Mutating a nanobody against an acyl carrier protein

The target was an acyl carrier protein from Cystobacterineae, or possibly one domain of it. The site on it combined a loop, a short helical stretch and the long helix near the end of the chain.

Target sequence: MASNIPIDEIGREVRAIIAGALRRPVEQVPLTASLESGLGIDSLAMIEINIALEERFRFAMPEMTSPAEANLQTVEDLARFVAAQLDLQKRRAG

Starting nanobody: QVQLVESGGGLVQPGGSLRLSCAASGFSLKFFEMTWVRQAPGKGPEWIADIYGDDIVNRDDSTKGRFTISRDNAKNTLYLQMTSLKPEDTALYYCTALTISDIGTGSPSDYRGPGTQVTVSS

Co-folded model of the target and the binder:
């Protein structure tokens, strides 16, 4: 169910989803972690993460070849991107 | 750091054409809704058109058919092609990215550039 979710809650959920996809404790996925160089997220992990994000937040994740294409460097960048997409897609659906 | 910088404005005669550019940095405009807005002195903002993905919405009847929004994702640049310009098109033109700024406050707000002046004078 899509709702007005605070950015700090989105951040926590994004960290949990990444941790699940990487099979690591969430404590190893801080908001400051680099997606590619720090966490080593490859294209397969990113596909799994995107599916989980779409299911959790009920939005359409834009297609991208890598996080860098969307200028996403850190976990926090991804969380902010998700928040922006949620707002944008709500706005366009209403 | 997110930045939008408009260019291409200037003085033009009625009936003329201009192509405005909005160069984006710090984010990929491909993934966001981008908008052209204009504001004449003493008037409120007028929303001209939006682009998101393949979807274009022309918001202003007075410019519909004369102004065309587009983008070049490789250059990370938004465009407004303006034709058949009229004195009433005189305004500051700026681009916005509706959902990219201020995400951390739980409410989106617009990032906008400083604008580029278009003056149509007979």
């Amino acid at each position: 169910m899509a709702s007005n979710i605070p950015i700090d809650e989105i951040g926590r959920e994004v960290r949990a989803i990444i941790a699940g996809a990487l099979r690591r404790p969430v404590e190893q996925v801080p908001l400051t972690a680099s997606l590619e160089s720090g966490l080593g997220i490859d294209s397969l992990a990113m596909i799994e993460i995107n599916i989980a994000l779409e299911e959790r937040f009920r939005f359409a994740m834009p297609e991208m070849t890598s996080p860098a294409e969307a200028n996403l460097q850190t976990v926090e960048d991804l969380a902010r991107f998700v928040a922006a997409q949620l707002d944008l897609q709500k706005r366009r659906a209403g | 750091q997110v930045q939008l910088v408009e260019s291409g404005g200037g003085l033009v005669q009625p009936g003329g054409s201009l192509r405005l550019s909005c160069a984006a940095s710090g984010f990929s405009l491909k993934f966001f809704e981008m908008t052209w807005v204009r504001q004449a002195p003493g008037k409120g903002p007028e929303w001209i058109a939006d682009i998101y993905g393949d979807d274009i919405v022309n918001r202003d009847d007075s410019t519909k058919g004369r102004f065309t929004i587009s983008r070049d994702n490789a250059k990370n640049t938004l465009y407004l092609q303006m034709t058949s310009l009229k004195p009433e098109d005189t305004a500051l033109y700026y681009c916005t990215a509706l959902t990219i700024s201020d995400i951390g406050t739980g409410s989106p707000s617009d990032y906008r550039g400083p604008g580029t002046q278009v003056t149509v004078s007979s």

Nothing was assayed, so all structures and effects on binding were a model's predictions. Residues were numbered sequentially along each chain, not by an antibody scheme. Each step mutated the best design so far, called the incumbent.

At the start, the nanobody's CDR1 loop lay against target residues P62, M64, E69, A70, N71 and F81 and reached across to Q85 and R92. CDR2 met the target's long helix at Q85, L88 and R92, while CDR3 rested on R80, D87 and L88.

Step 1 introduced G26F and S28F in CDR1, and computed binding went down. The backbone of G26 had hydrogen-bonded to target N71, and S28 to the backbone of target E69. The variant could not be placed reliably, leaving its contacts unknown, but two bulky rings may have crowded this polar edge.

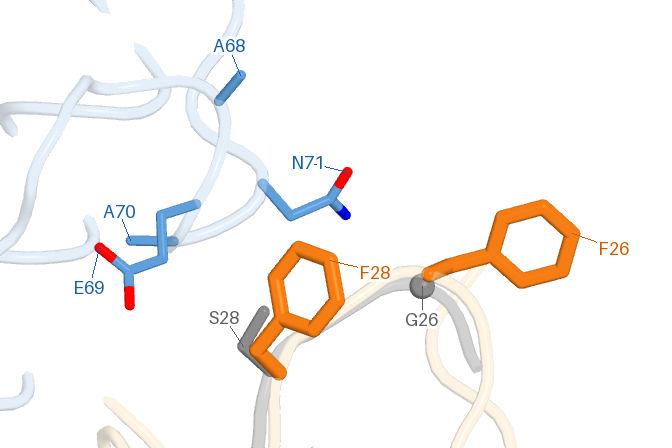
G26F and S28F overlaid on the earlier pose near target E69 and N71, with old side chains gray, new ones orange and target residues blue. Only one of the repeated predictions is pictured each time, with dashes for its possible hydrogen bonds; the text goes by what most predictions agree on, which may be fewer bonds.

In step 2, E33D and Y52F were predicted to impair binding. E33 in CDR1 had formed a salt bridge with target R92, while Y52 in CDR2 hydrogen-bonded to Q85 and lay against L88 and R92. No dependable pose emerged. Both mutations looked conservative, yet aspartate has less reach and phenylalanine lacks the hydrogen-bonding hydroxyl.

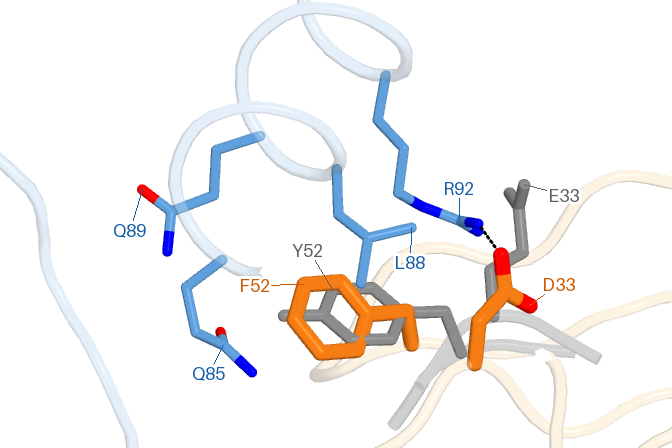
E33D and Y52F beside target Q85, L88 and R92.

Step 3, F31N with Y52T, was predicted to bind worse. F31 in CDR1 had nestled among target P62, M64, E69, A70 and F81, a largely nonpolar patch. The new arrangement was uncertain, but asparagine probably suited that patch poorly, and threonine may have been too short to replace Y52 along the helix.

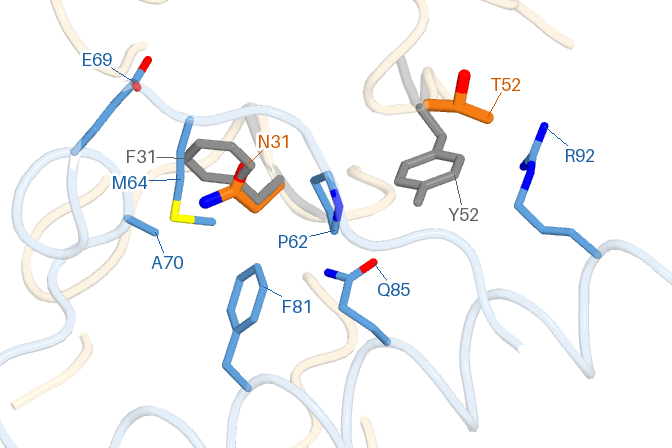
F31N and Y52T overlaid on the earlier pose near target M64, F81 and Q85.

The modelled interface deteriorated in step 4, with F31D and P108L. P108 in CDR3 had rested against target D87. Burying a charge in the patch that F31 had occupied was a plausible cost, though the model offered no trustworthy geometry to confirm it.

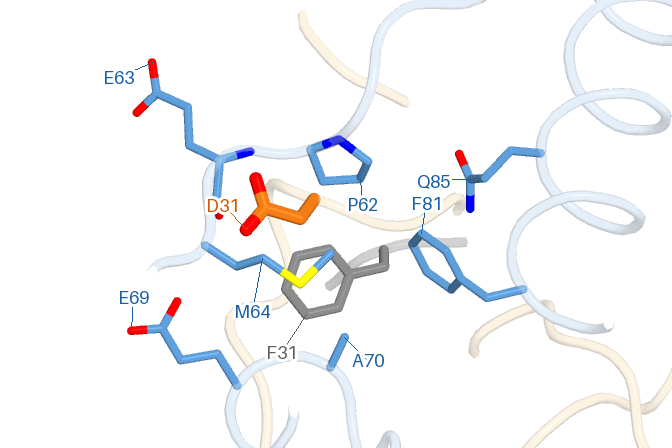
F31D among target P62, M64, E69 and F81.

Step 5 paired F31Y with D55E and was predicted to destabilize the complex. D55 in CDR2 had made a salt bridge with target R92, and the variant's placement was unclear. Ring and charge were both preserved, so the added hydroxyl at 31 or the longer acid at 55 may have fitted badly.

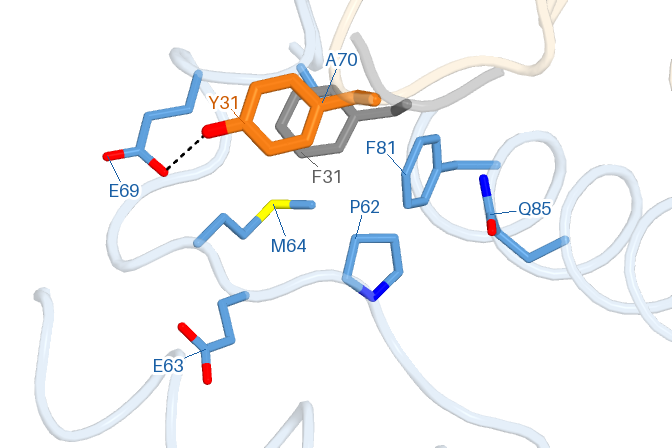
F31Y with target P62, M64, A70 and F81.

Step 6 combined L29I and F32V in CDR1 and was predicted to improve binding. Position 29 had no steady target contact before or after, and valine gave up the packing of F32 on target F81. Elsewhere, binder K30 gained a hydrogen bond to the backbone of target E63, binder D50 a salt bridge with R92, and Y52 packing on Q89, while G26 lost its bond to N71. The benefit therefore seemed indirect, perhaps from a resettled loop. Both mutations entered the incumbent.

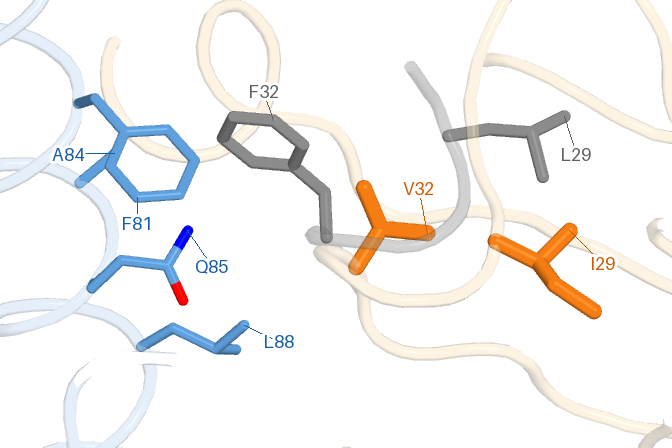
L29I and F32V with target F81, A84, Q85 and L88.

With K30N, I51V and Y52F in step 7, computed binding fell sharply. K30 had held target E69 by a salt bridge as well as bonding to E63, I51 only grazed R92, and Y52 by now hydrogen-bonded to both Q85 and Q89. The pose was unresolved, but losing the charge and the hydroxyl could have loosened both ends of the site.

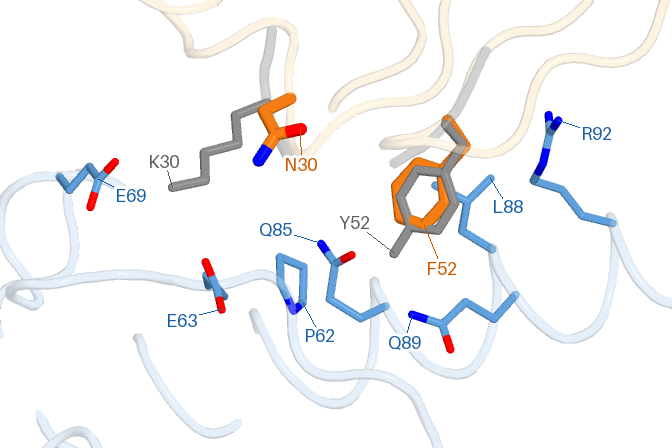
K30N and Y52F overlaid on the earlier pose near target E63, E69, Q85 and Q89.

Step 8, I51E and Y52R, was predicted to bind far worse. No reliable contacts could be read. Arginine removed the ring that had lain on target L88, Q89 and R92, and may have been repelled by the positive charge of R92.

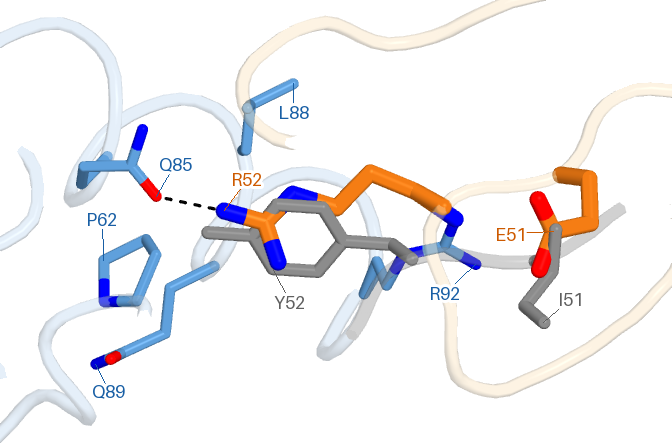
I51E and Y52R near target L88, Q89 and R92.

In step 9, K30R and E33D were predicted to impair binding severely. The original residues had paired with target E69 and R92, respectively. Both charges were kept, yet the variant found no convincing position, suggesting that length and shape mattered for at least one of these salt bridges.

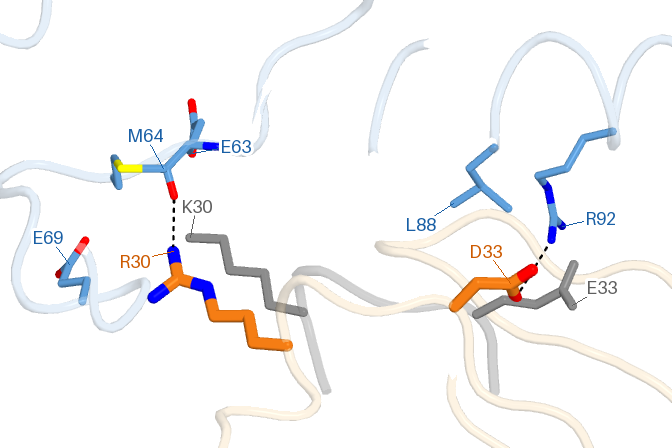
K30R and E33D with target E63, E69 and R92.

Step 10 brought E33F, Y52L and S109F, and the modelled interface deteriorated greatly. S109 in CDR3 had made no lasting target contact. The other mutations removed an acid paired with target R92 and a ring hydrogen-bonded to Q85 and Q89, which seemed likelier causes, although the new pose was doubtful.

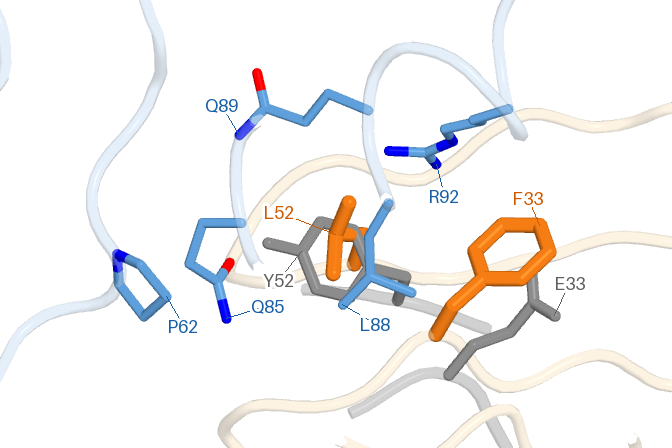
E33F and Y52L beside target Q85, L88, Q89 and R92.

Computed binding went down in step 11, with Y52L and D55E. Leucine remained hydrophobic but could not supply tyrosine's hydrogen bonds, and glutamate may have disturbed the hold of D55 on target R92, a salt bridge plus a backbone hydrogen bond. The resulting contacts were uncertain.

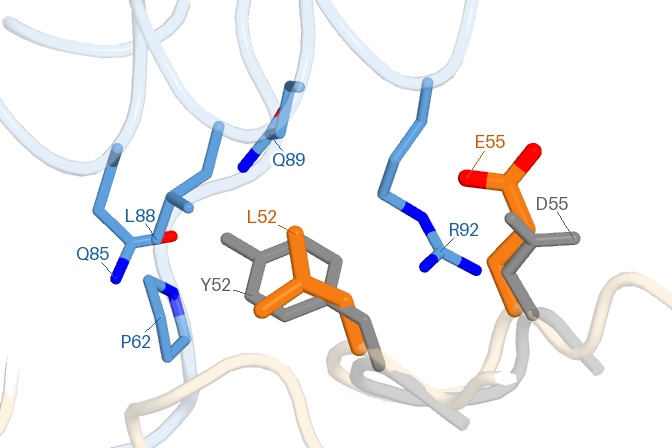
Y52L and D55E near target Q85, Q89 and R92.

Step 12, F31K with D50Y, was predicted to destabilize the complex strongly. It put a charge at the position facing the nonpolar patch and removed the CDR2 acid that had joined target R92 in step 6. Either could explain the loss, and there was no settled pose to consult.

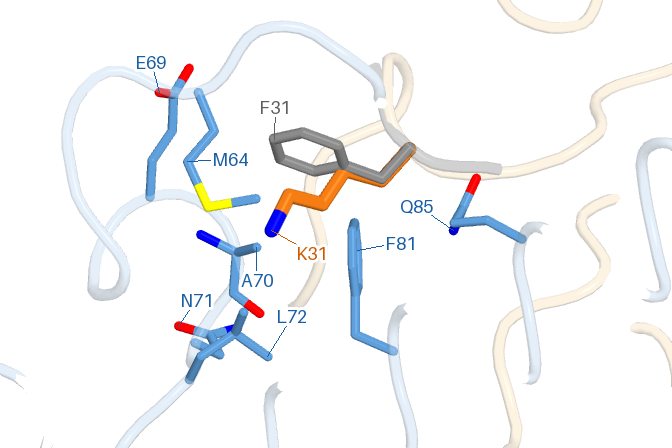
F31K overlaid on the earlier pose near target M64, A70 and F81.

F31W and E33N, in step 13, gave a variant predicted to bind much worse. Its placement was unreliable. Tryptophan may have been too large for the space between target P62, M64 and F81, while neutral asparagine could not maintain the salt bridge to R92.

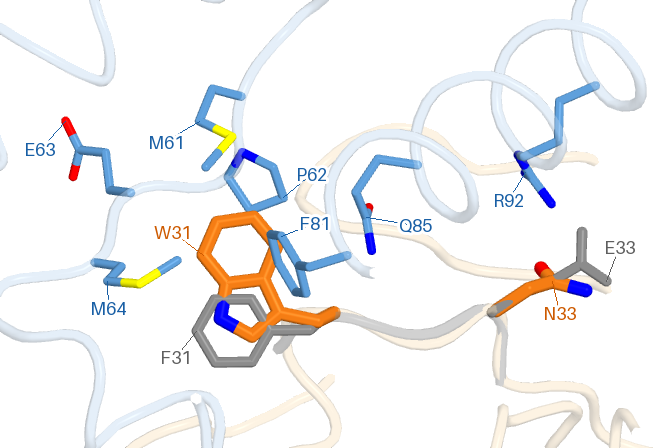
F31W and E33N overlaid on the earlier pose near target P62, M64, F81 and R92.

Step 14 made S28G, K30W and I103D, and computed binding dropped steeply. S28 had only brushed target E69, but K30 had paired with it, and I103 in CDR3 had lain on target A84 and L88. The model could not position the variant with confidence. The lost salt bridge and an acid facing nonpolar helix residues were both plausible penalties.

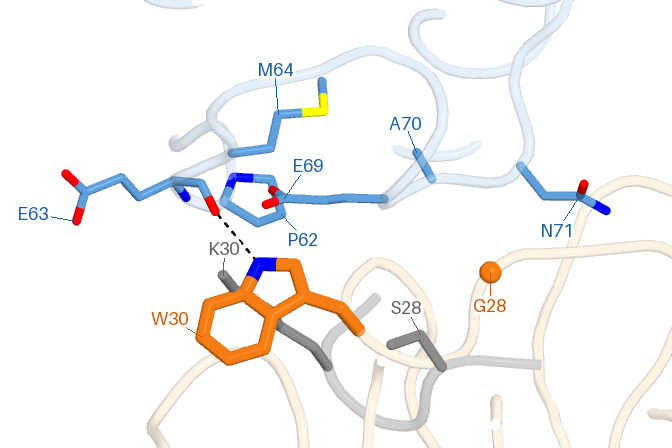
S28G and K30W beside target E63, E69 and N71.

In step 15, F31V, V32Y and L98F were predicted to stabilize the complex. V31 kept only target P62 and A70 from phenylalanine's contacts, but Y32 now lay against A70 and F81 and hydrogen-bonded to the A70 backbone. In CDR3, F98 packed against target A84 and L88, where leucine had hardly reached L88.

The pose shifted. Binder V2 met target N71 and S28 formed a backbone-to-backbone hydrogen bond with E69, while K30 lost its bond to E63 and binder R59 approached the like charge of target R91. A smaller residue at 31 may have let tyrosine share the patch, though no mutation was tested alone. All three passed into the incumbent.

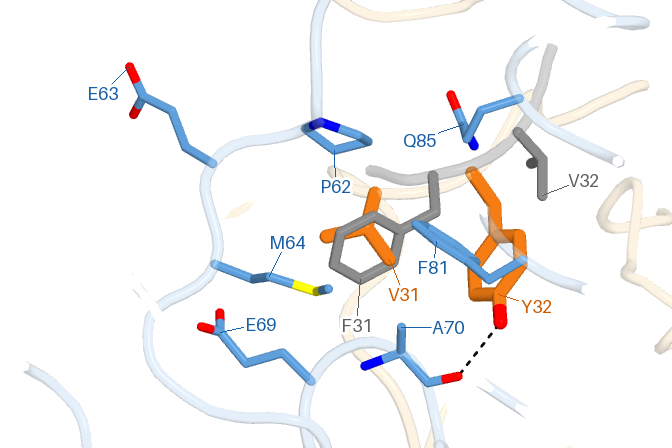
F31V and V32Y among target P62, M64, A70 and F81.

Step 16, with F27S, E33I and I103M, was predicted to impair binding greatly. F27 had only skimmed target A68, E69 and N71, as I103 had A83, whereas E33 had formed salt bridges with both R91 and R92. Losing that acid was the most apparent explanation, though the variant's own contacts could not be established.

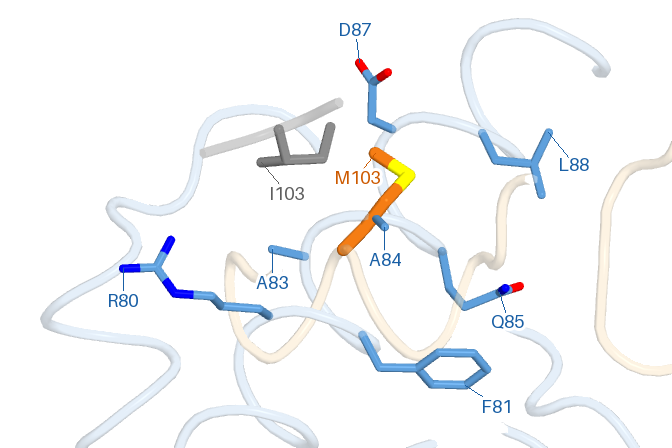
I103M overlaid on the earlier pose near target R80, A83 and A84.

Y52D and G104S followed in step 17, and the modelled interface deteriorated severely. G104 in CDR3 had made scant contact with target R80. No credible pose was found, but aspartate probably could not reproduce the packing and hydrogen bonds of Y52, even with a charge complementary to target R92.

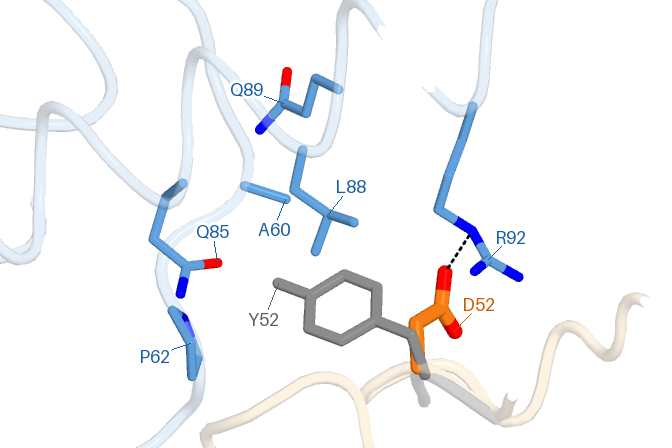
Y52D beside target Q85, L88, Q89 and R92.

Step 18 made F98L and G104V, and computed binding went up. The restored leucine gave up packing on target A84 and L88 and merely grazed R91, while V104 just reached N71. Binder V31 gained packing on target M64, and binder Y111 lost a hydrogen bond to N71. These contacts did not clearly explain the gain, but they suggested that F98 was dispensable. The variant became the incumbent.

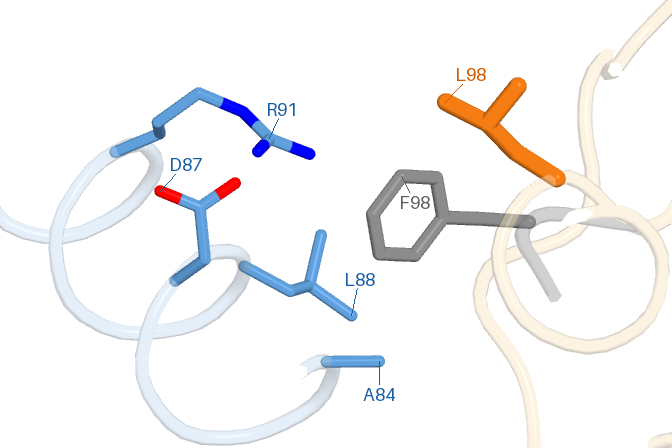
F98L with target A84, D87, L88 and R91.

Step 19, combining G26Q, V31I and E33D, was predicted to bind worse. Position 26 stayed in marginal contact with target A68 and N71, and I31 added packing on E69 and F81. D33 still lay against L88 but lost the salt bridge to R92. That loss may have outweighed the extra packing, consistent with the decline of every variant carrying E33D.

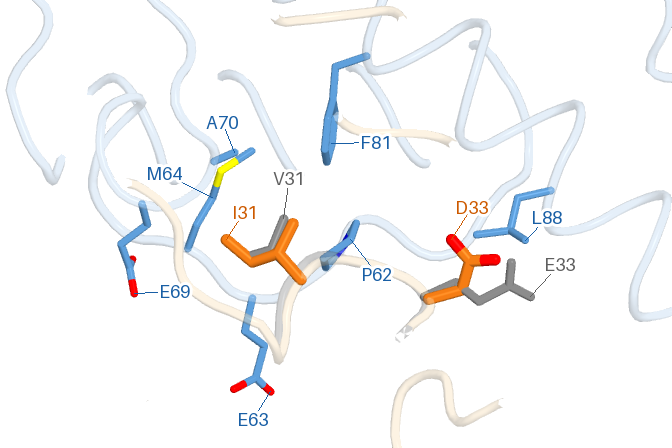
V31I and E33D with target P62, M64, F81 and L88.

The best design overall came from step 18 and was predicted to bind far better than the start, from which it differed by L29I, F31V, F32Y and G104V. Its interface was modelled with confidence.

Final nanobody: QVQLVESGGGLVQPGGSLRLSCAASGFSIKVYEMTWVRQAPGKGPEWIADIYGDDIVNRDDSTKGRFTISRDNAKNTLYLQMTSLKPEDTALYYCTALTISDIVTGSPSDYRGPGTQVTVSS

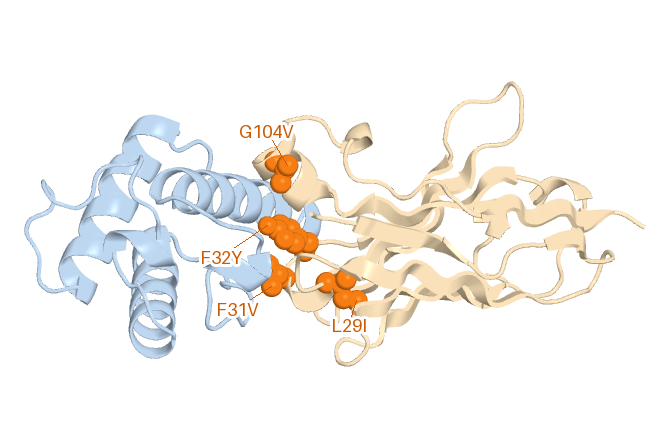
The final complex, with the target pale blue, the binder pale orange and side chains that differ from the start as orange spheres.

The predictions favored a binder that covered the target's nonpolar patch at P62, M64, A70 and F81, best achieved with a compact valine at 31 beside a tyrosine at 32 that also bonded to the target backbone. Binder I103 added packing on F81. On one side, S28 and a lysine at 30 held target E69. On the other, a tyrosine at 52 lay on L88 and hydrogen-bonded to Q85 and Q89, while glutamate at 33 and aspartates at 50 and 55 surrounded R92.

The predictions disfavored variants with polar, charged or oversized residues at 31, and every variant that replaced K30, E33, Y52 or D55, even conservatively. Because mutations always came in groups, these preferences remained inferences, but they pointed toward preserving the reach and chemistry of the polar contacts while adjusting the packing between them.